Engineer: The target is a TusA family sulfurtransferase from a Candidatus Bathyarchaeota archaeon.

Target sequence: MSSEISSKPHVIDVRGYSCPYPQYFTMRALRTLREDEVLEILLDNLPSLEIVQDYARKHGCKSVSAEKIGDNVWKITIRK

Starting nanobody, numbered sequentially like the target: QVQLVESGGGLVQAGDSLTLSCAASGRISDDYVMGWFRQHPGKEREFVASIFWDDDIPYYADSVKGRFTISRDDVKNMVYLQMNSLKPEDTAVYYCAALSGSGLFTSRDYYDYWGQGTQVTVSS

Computed backbone of the complex, before any changes:
């Protein structure tokens, strides 16, 4: 199979990382994504939740949302 | 283009430490991501750790955080994986890999170059 189209979101787990690493890893991941690909980011602190979303909005992503998925666990979903 | 050769695997007991080495033959460009993956029998390769060559920043899978350390020596073209506090579930073939193009650094599908693997066995 020489080519493959993936519709599944890409996931990075940045729980346990302190500022500025959640934003850093988000930046590195977004730089490599193609248009319309989806990135999901798992976070465990509130300051990074806002910083990562603001970063994605400022860098032209088509959609950015966040949801709490567990006790002290948030998931940010970004579509490039 | 780069060729990768892993070494340092072996049989150890739970709680032991072990260091894996990956020698690269060829230039590792600043925009490469170097990584370690592992494969349990009958399973697909899973991400362990990566290091961005340009700024030396590592990223770890949750299962190894605090126990494993990835590092590099860009003069010797070496990548290392220091494994501490080894557990039986760390038993796997460990692969060194390089991501030279576009792609997510935690996804094995984007890594272009792979070593042959080195076996790590942790007995209880």
């Amino acid at each position: 199979m020489s080519s493959e189209i993936s519709s599944k979101p890409h996931v990075i787990d940045v729980r346990g990382y302190s500022c500025p690493y959640p934003q850093y890893f988000t930046m590195r991941a977004l730089r490599t994504l193609r248009e319309d690909e989806v990135l999901e980011i798992l976070l465990d602190n509130l300051p990074s939740l806002e910083i990562v979303q603001d970063y994605a909005r400022k860098h032209g992503c088509k959609s950015v949302s966040a949801e709490k998925i567990g006790d002290n666990v948030w998931k940010i979903t970004i579509r490039k | 283009q780069v060729q990768l050769v892993e070494s340092g695997g072996g049989l150890v007991q739970a709680g032991d430490s072990l260091t894996l080495s990956c020698a690269a033959s060829g230039r590792i460009s600043d925009d490469y991501v170097m990584g370690w993956f592992r494969q349990h029998p009958g399973k697909e390769r899973e991400f362990v750790a990566s290091i961005f060559w340009d700024d030396d920043i590592p990223y770890y899978a949750d299962s190894v955080k605090g126990r494993f350390t990835i590092s590099r020596d860009d003069v010797k073209n070496m990548v290392y994986l220091q494994m501490n506090s080894l557990k039986p579930e760390d038993t796997a073939v460990y692969y060194c890999a390089a991501l030279s193009g576009s792609g997510l650094f935690t996804s094995r599908d984007y890594y272009d170059y792979w070593g042959q693997g080195t076996q790590v066995t942790v007995s209880s």

Analyst: Every structure and binding effect here is a computational prediction, not a measurement.

Engineer: Do the nanobody swaps I57L and Y110D compromise binding relative to the start?

Analyst: Yes, predicted binding falls. Ile57 in CDR2 rests against the target's Tyr21, Tyr24 and Phe25, while Tyr110 in CDR3 only grazes target Glu37. Leucine's different branching may fit those rings less well, but the mutant has no reliable pose to check.

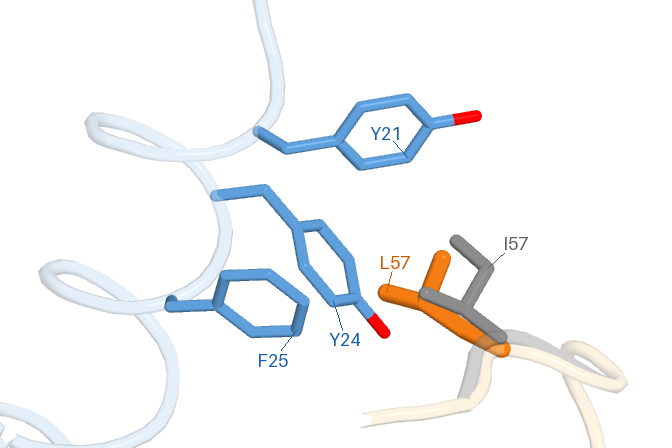
I57L overlaid on the earlier pose by target Tyr21, Tyr24 and Phe25, with the old side chain gray, the new orange and the target blue. In every panel, a dashed line is a polar contact in that particular model; some don't hold up in repeat predictions, and the text doesn't count them.

Engineer: With D55V and I57M, is the binder stronger or weaker?

Analyst: Weaker in the model, with uncertain docking. Asp55 in CDR2 hydrogen-bonds to target Tyr24 and forms a salt bridge with target Arg28. Valine can do neither, though the more flexible methionine could also contribute.

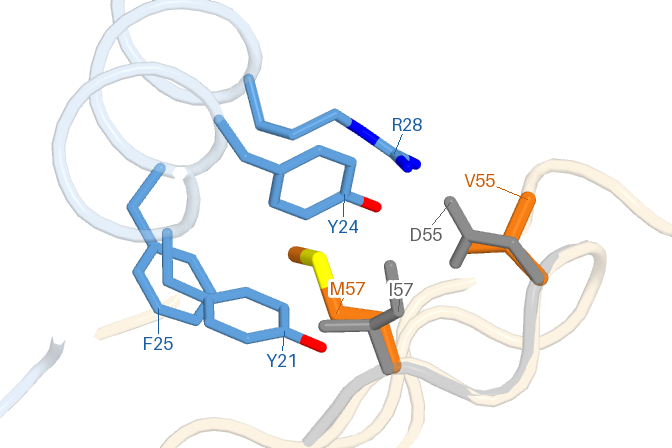
I57M and D55V overlaid on the earlier pose, by target Tyr21, Tyr24, Phe25 and Arg28.

Engineer: Do F52L and T106V bring about stronger binding?

Analyst: No, predicted binding weakens, and no dependable pose emerges. Phe52 in CDR2 lies against target Tyr24, Phe25 and Arg28, a surface leucine may cover less well. Thr106 in CDR3 only brushes target Val11 and Ile12.

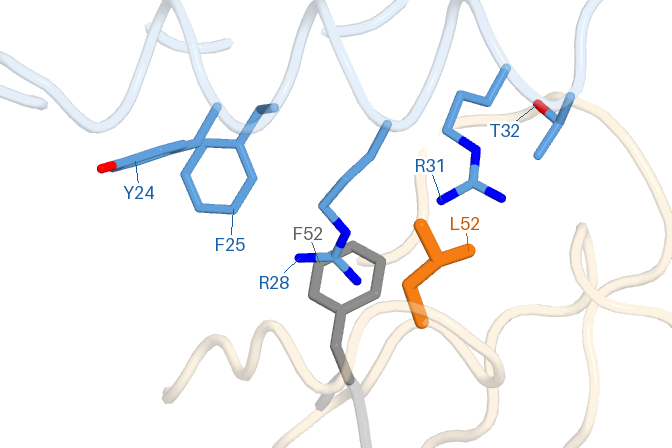
F52L near target Tyr24, Phe25 and Arg28.

Engineer: What is the expected effect of D55G, I57L and Y110D?

Analyst: They are expected to diminish binding. Glycine removes the side chain that holds target Tyr24 and Arg28, but the other two swaps already fared worse without it. The pose is again unresolved.

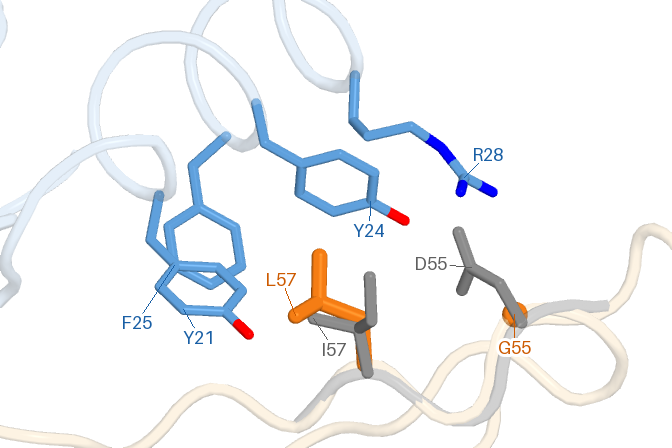
I57L and D55G overlaid on the earlier pose, by target Tyr21, Tyr24, Phe25 and Arg28.

Engineer: Consider F52S, I57W and S102G. Do they raise, lower or preserve binding?

Analyst: They lower it in the prediction, leaving no trustworthy pose. Serine gives up Phe52's ring, and tryptophan may crowd the target aromatics that Ile57 meets. Ser102 in CDR3 has only a glancing contact with target Thr32 to lose.

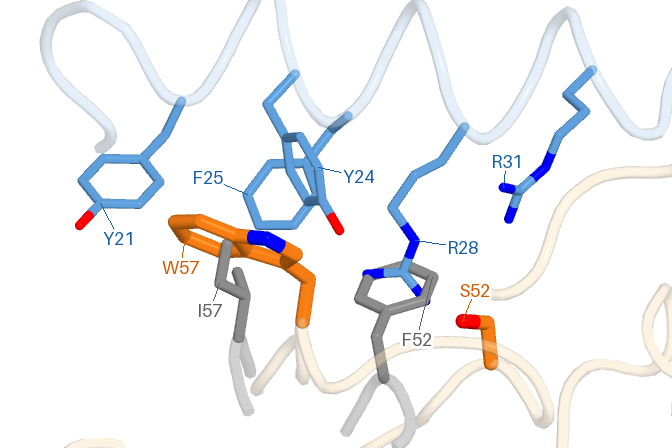
I57W and F52S near target Tyr21, Tyr24, Phe25 and Arg28.

Engineer: Say we make I57V and Y59V. Gain, loss or no real change?

Analyst: A predicted loss, with no convincing placement. Tyr59 in CDR2 hydrogen-bonds to the backbone of target Asp13 and leans on that residue, Tyr17 and Phe25. Valine lacks its reach and hydroxyl, and shortening Ile57 probably thins the packing further.

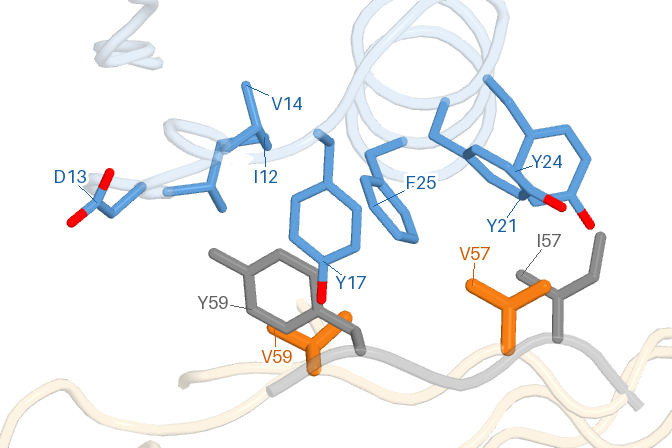
Y59V and I57V near target Asp13, Tyr17, Tyr21, Tyr24 and Phe25.

Engineer: Do Y59D and L104A compromise binding?

Analyst: Yes, according to the model, which cannot place this mutant firmly. Aspartate replaces Tyr59's ring with a negative charge near target Asp13. Alanine trims CDR3's Leu104, which nestles against target His10 and Ala29. Either could be responsible.

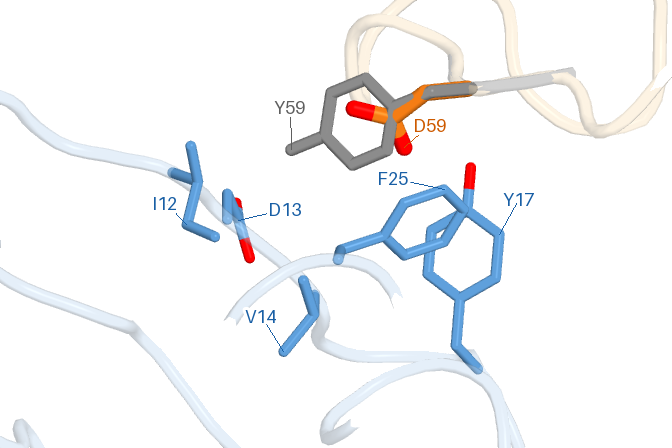
Y59D overlaid on the earlier pose, by target Asp13, Tyr17 and Phe25.

Engineer: Would you call a mutant with L104K and Y110L stronger or weaker?

Analyst: Weaker, as computed, and its pose is unsettled. Lysine brings a charge to Leu104's spot beside target His10 and Ala29, where burying it could be costly. Tyr110 has little contact to give up.

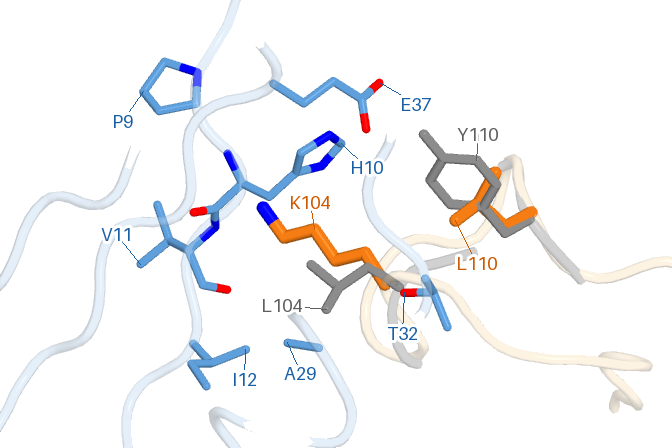
L104K and Y110L overlaid on the earlier pose, by target His10, Ala29 and Glu37.

Engineer: Do F105W and Y110S bring about stronger binding?

Analyst: Yes, predicted binding is far stronger, and this mutant becomes the incumbent. Phe105 in CDR3 sits against target Phe25, Arg28 and Ala29; tryptophan keeps those and also reaches Ile12. Ser110 makes no lasting contact, and Gly103 loses its backbone hydrogen bond to target Thr32. The larger ring plausibly fills a hydrophobic hollow, though the two swaps are not separated.

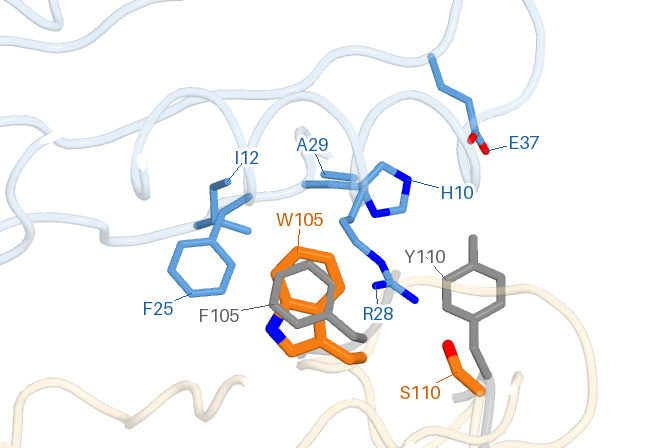
F105W and Y110S with target Ile12, Phe25, Arg28, Ala29 and Glu37.

Engineer: What should I expect from I57R, P58Y and L104M?

Analyst: Much weaker binding than the incumbent's is expected. Arg57 keeps target Tyr24 but loses Tyr21 and Phe25, while Met104 loses target Ile12, which Leu104 reaches in the incumbent. Tyr58 in CDR2 only skims the target, as proline does. Tyr59 gains contact with target Tyr17, but the lost hydrophobic packing seems to matter more.

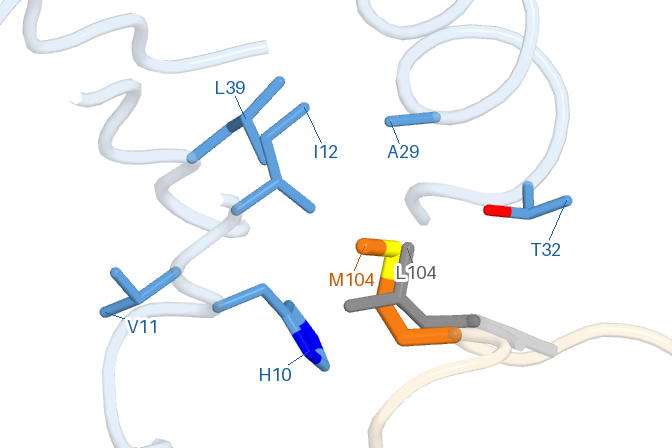
L104M near target His10, Ile12 and Ala29.

Engineer: Do D54W, L104Y and W105Y raise, lower or preserve binding?

Analyst: They lower predicted binding sharply, and no clear pose remains. CDR2 loses Asp54's salt bridge to target Arg28, while two tyrosines bring hydroxyls to the largely nonpolar patch around target Ile12 and Ala29. The blame cannot be divided.

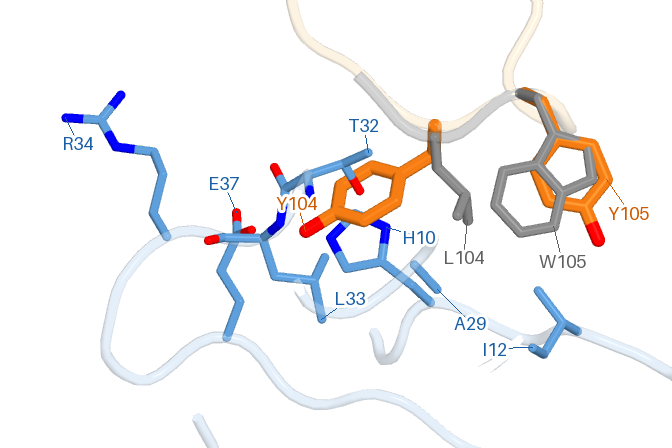
L104Y and W105Y overlaid on the earlier pose, by target His10, Ile12 and Ala29.

Engineer: Say we introduce L99T and W105F. Gain, loss or no real change?

Analyst: A large predicted loss, with uncertain docking. Restoring phenylalanine while keeping Ser110 supports the idea that tryptophan's reach to target Ile12 matters. However, Leu99 has no stable target contact and might support the CDR3 loop, so its swap could also hurt.

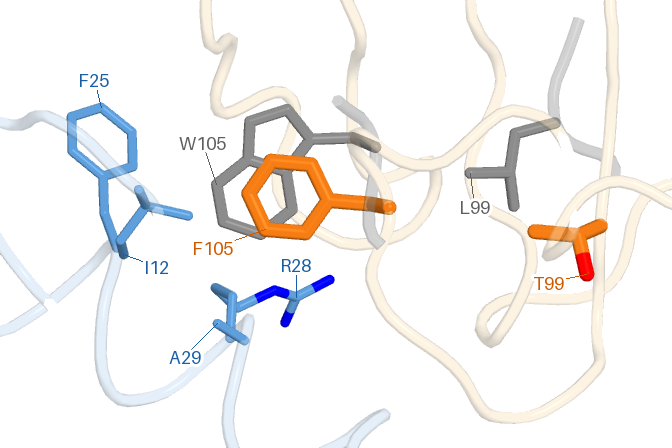
W105F and L99T, with target Ile12, Phe25, Arg28 and Ala29.

Engineer: Do S102R and L104I compromise binding?

Analyst: No, they are a predicted improvement, and both join the incumbent. Where Ser102 has no persistent contact, arginine hydrogen-bonds to the backbone of target Thr32 and forms a salt bridge with Glu37. It also lies against target Arg34, despite their like charges. Ile104 keeps target His10 and Ala29, trading Ile12 for Leu33, and Gly103 regains its bond to target Thr32. The new polar links may explain the gain, though neither swap appears alone.

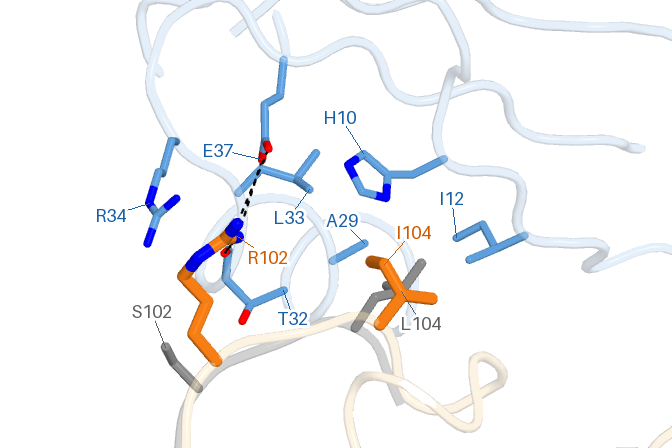
L104I and S102R among target His10, Ala29, Thr32, Leu33, Arg34 and Glu37.

Engineer: With D55Y and R102Y, is the binder stronger or weaker?

Analyst: Far weaker, by prediction. Tyr55 still touches target Tyr24 but loses aspartate's hydrogen bond and salt bridge. Tyr102 merely rests on target Thr32. New hydrogen bonds form elsewhere, but Tyr59 and the framework's Tyr60 and Lys65 let go of target Tyr17, suggesting a shifted nanobody.

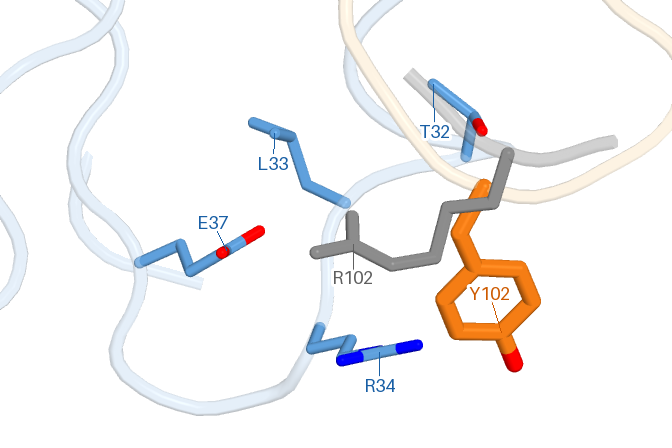
R102Y beside target Thr32, Arg34 and Glu37.

Engineer: Do I57L and R102Y bring about stronger binding?

Analyst: No, modelled binding weakens greatly. Leu57 meets the same three target rings as isoleucine. Tyr102 touches target Thr32 and Arg34 without arginine's hydrogen bond or salt bridge, making it the likelier cause. Gly103 and Ile104 gain contacts, but Tyr60 and Lys65 again release target Tyr17.

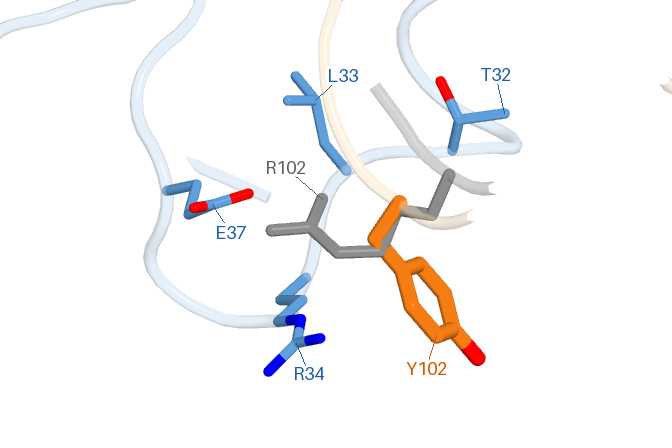
R102Y near target Thr32, Arg34 and Glu37.

Engineer: What is the expected effect of R102Y with T106V?

Analyst: Binding is expected to drop steeply, with no credible pose. Thr106 only grazes target Val11, whereas tyrosine forfeits Arg102's pairing with target Glu37. Three poor mutants share R102Y, which implicates it without isolating it.

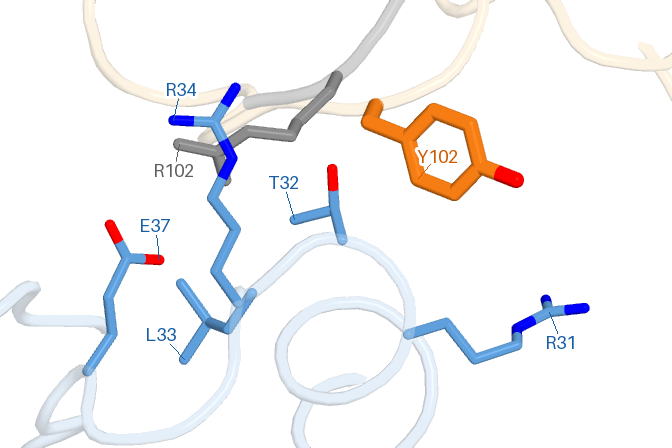
R102Y overlaid on the earlier pose, by target Thr32, Arg34 and Glu37.

Engineer: Consider D54I, Y59L and I104V. Is binding raised, lowered or preserved?

Analyst: Lowered a great deal in the model, and the pose is indeterminate. Ile54 cannot pair with target Arg28, Leu59 cannot hydrogen-bond to the backbone of target Asp13, and Val104 offers less bulk to target His10, Ala29 and Leu33. Any of these might contribute.

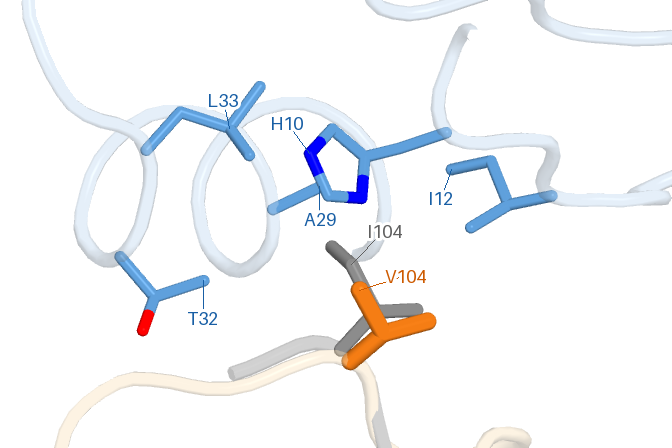
I104V overlaid on the earlier pose, by target His10, Ala29 and Leu33.

Engineer: Say we build in D55I and G103Y. Gain, loss or no real change?

Analyst: A heavy predicted loss. Ile55 touches target Tyr24 but drops both of aspartate's polar links. Tyr103 leans on target Arg28 and Thr32 at the expense of glycine's backbone hydrogen bond. Ile57, Tyr60 and Lys65 also lose contacts, so the added bulk may displace the nanobody.

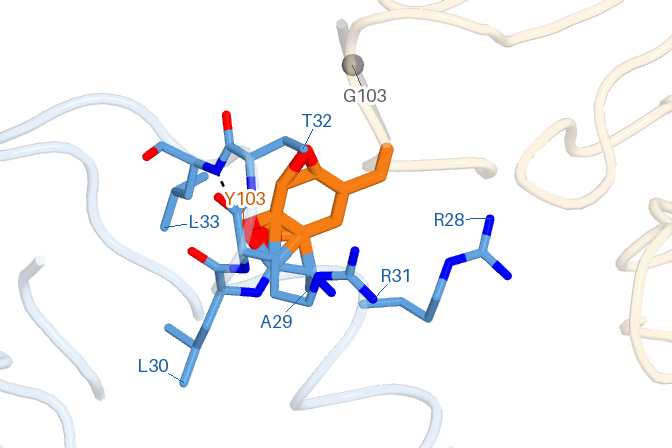
G103Y near target Arg28 and Thr32.

Engineer: Do Y32D, M34L and D54E compromise binding?

Analyst: No, predicted binding improves, and all three are kept. Positions 32 and 34 in CDR1 make no regular target contact before or after, and both Glu54 and Asp55 lose the salt bridges to target Arg28. Instead, the nanobody's Asp31 gains a backbone hydrogen bond to Arg28 and a salt bridge with target Arg31, while its Asp62 sits near the like-charged target Asp13. CDR1 may settle differently, but the contacts do not reveal which swap helps.

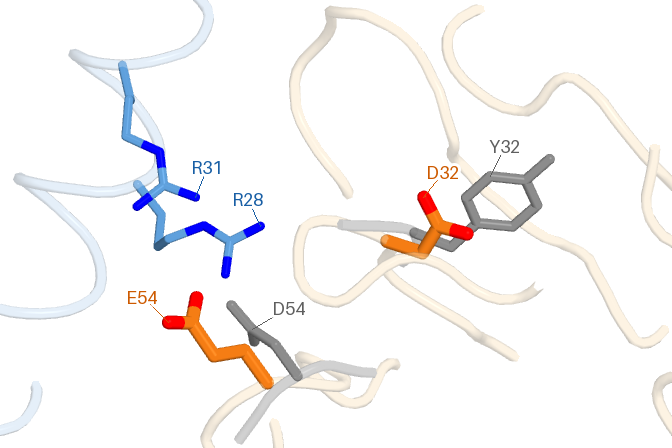
D54E and Y32D, with target Arg28 and Arg31.

Engineer: Which design is best overall?

Analyst: That one, carrying Y32D, M34L, D54E, S102R, L104I, F105W and Y110S. It is predicted to bind far better than the start, with a confidently modelled interface.

Final sequence: QVQLVESGGGLVQAGDSLTLSCAASGRISDDDVLGWFRQHPGKEREFVASIFWEDDIPYYADSVKGRFTISRDDVKNMVYLQMNSLKPEDTAVYYCAALSGRGIWTSRDSYDYWGQGTQVTVSS

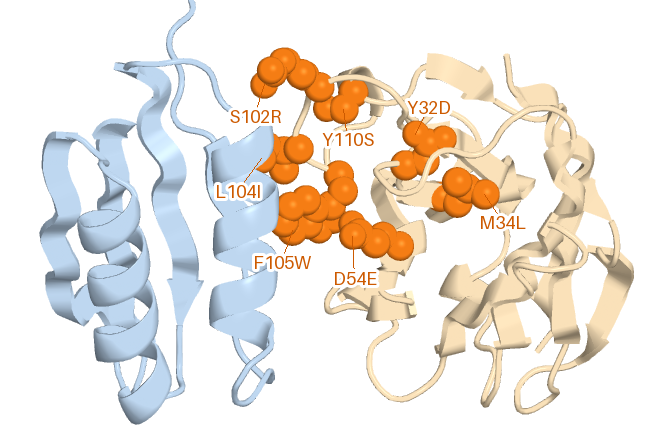
The whole final complex, with the target pale blue, the nanobody pale orange and the side chains that differ from the start as orange spheres.

Engineer: What does this target want from a binder?

Analyst: The predictions favor hydrophobic cover for its helical face: nanobody Phe52 and Ile57 over target Tyr21, Tyr24 and Phe25, a large Trp105 reaching from target Phe25 and Ala29 to Ile12, and a branched aliphatic residue at 104 against target His10 and Ala29.

Around that core they favor polar anchors. Tyr59, Tyr60 and Lys65 hold the target's Asp13, Arg15 and Tyr17; Asp55 bonds to target Tyr24; Asp31 engages target Arg28 and Arg31; and Gly103 meets target Thr32. Arginine at 102 is favored over tyrosine, although its contacts are not among the final model's main ones.

Because swaps always come in groups, the cautions are inferences. The predictions discourage shrinking the rings at 52, 59 and 105, placing positive charge at 57 or 104, stripping the carboxylate from 55, and adding bulk at 103.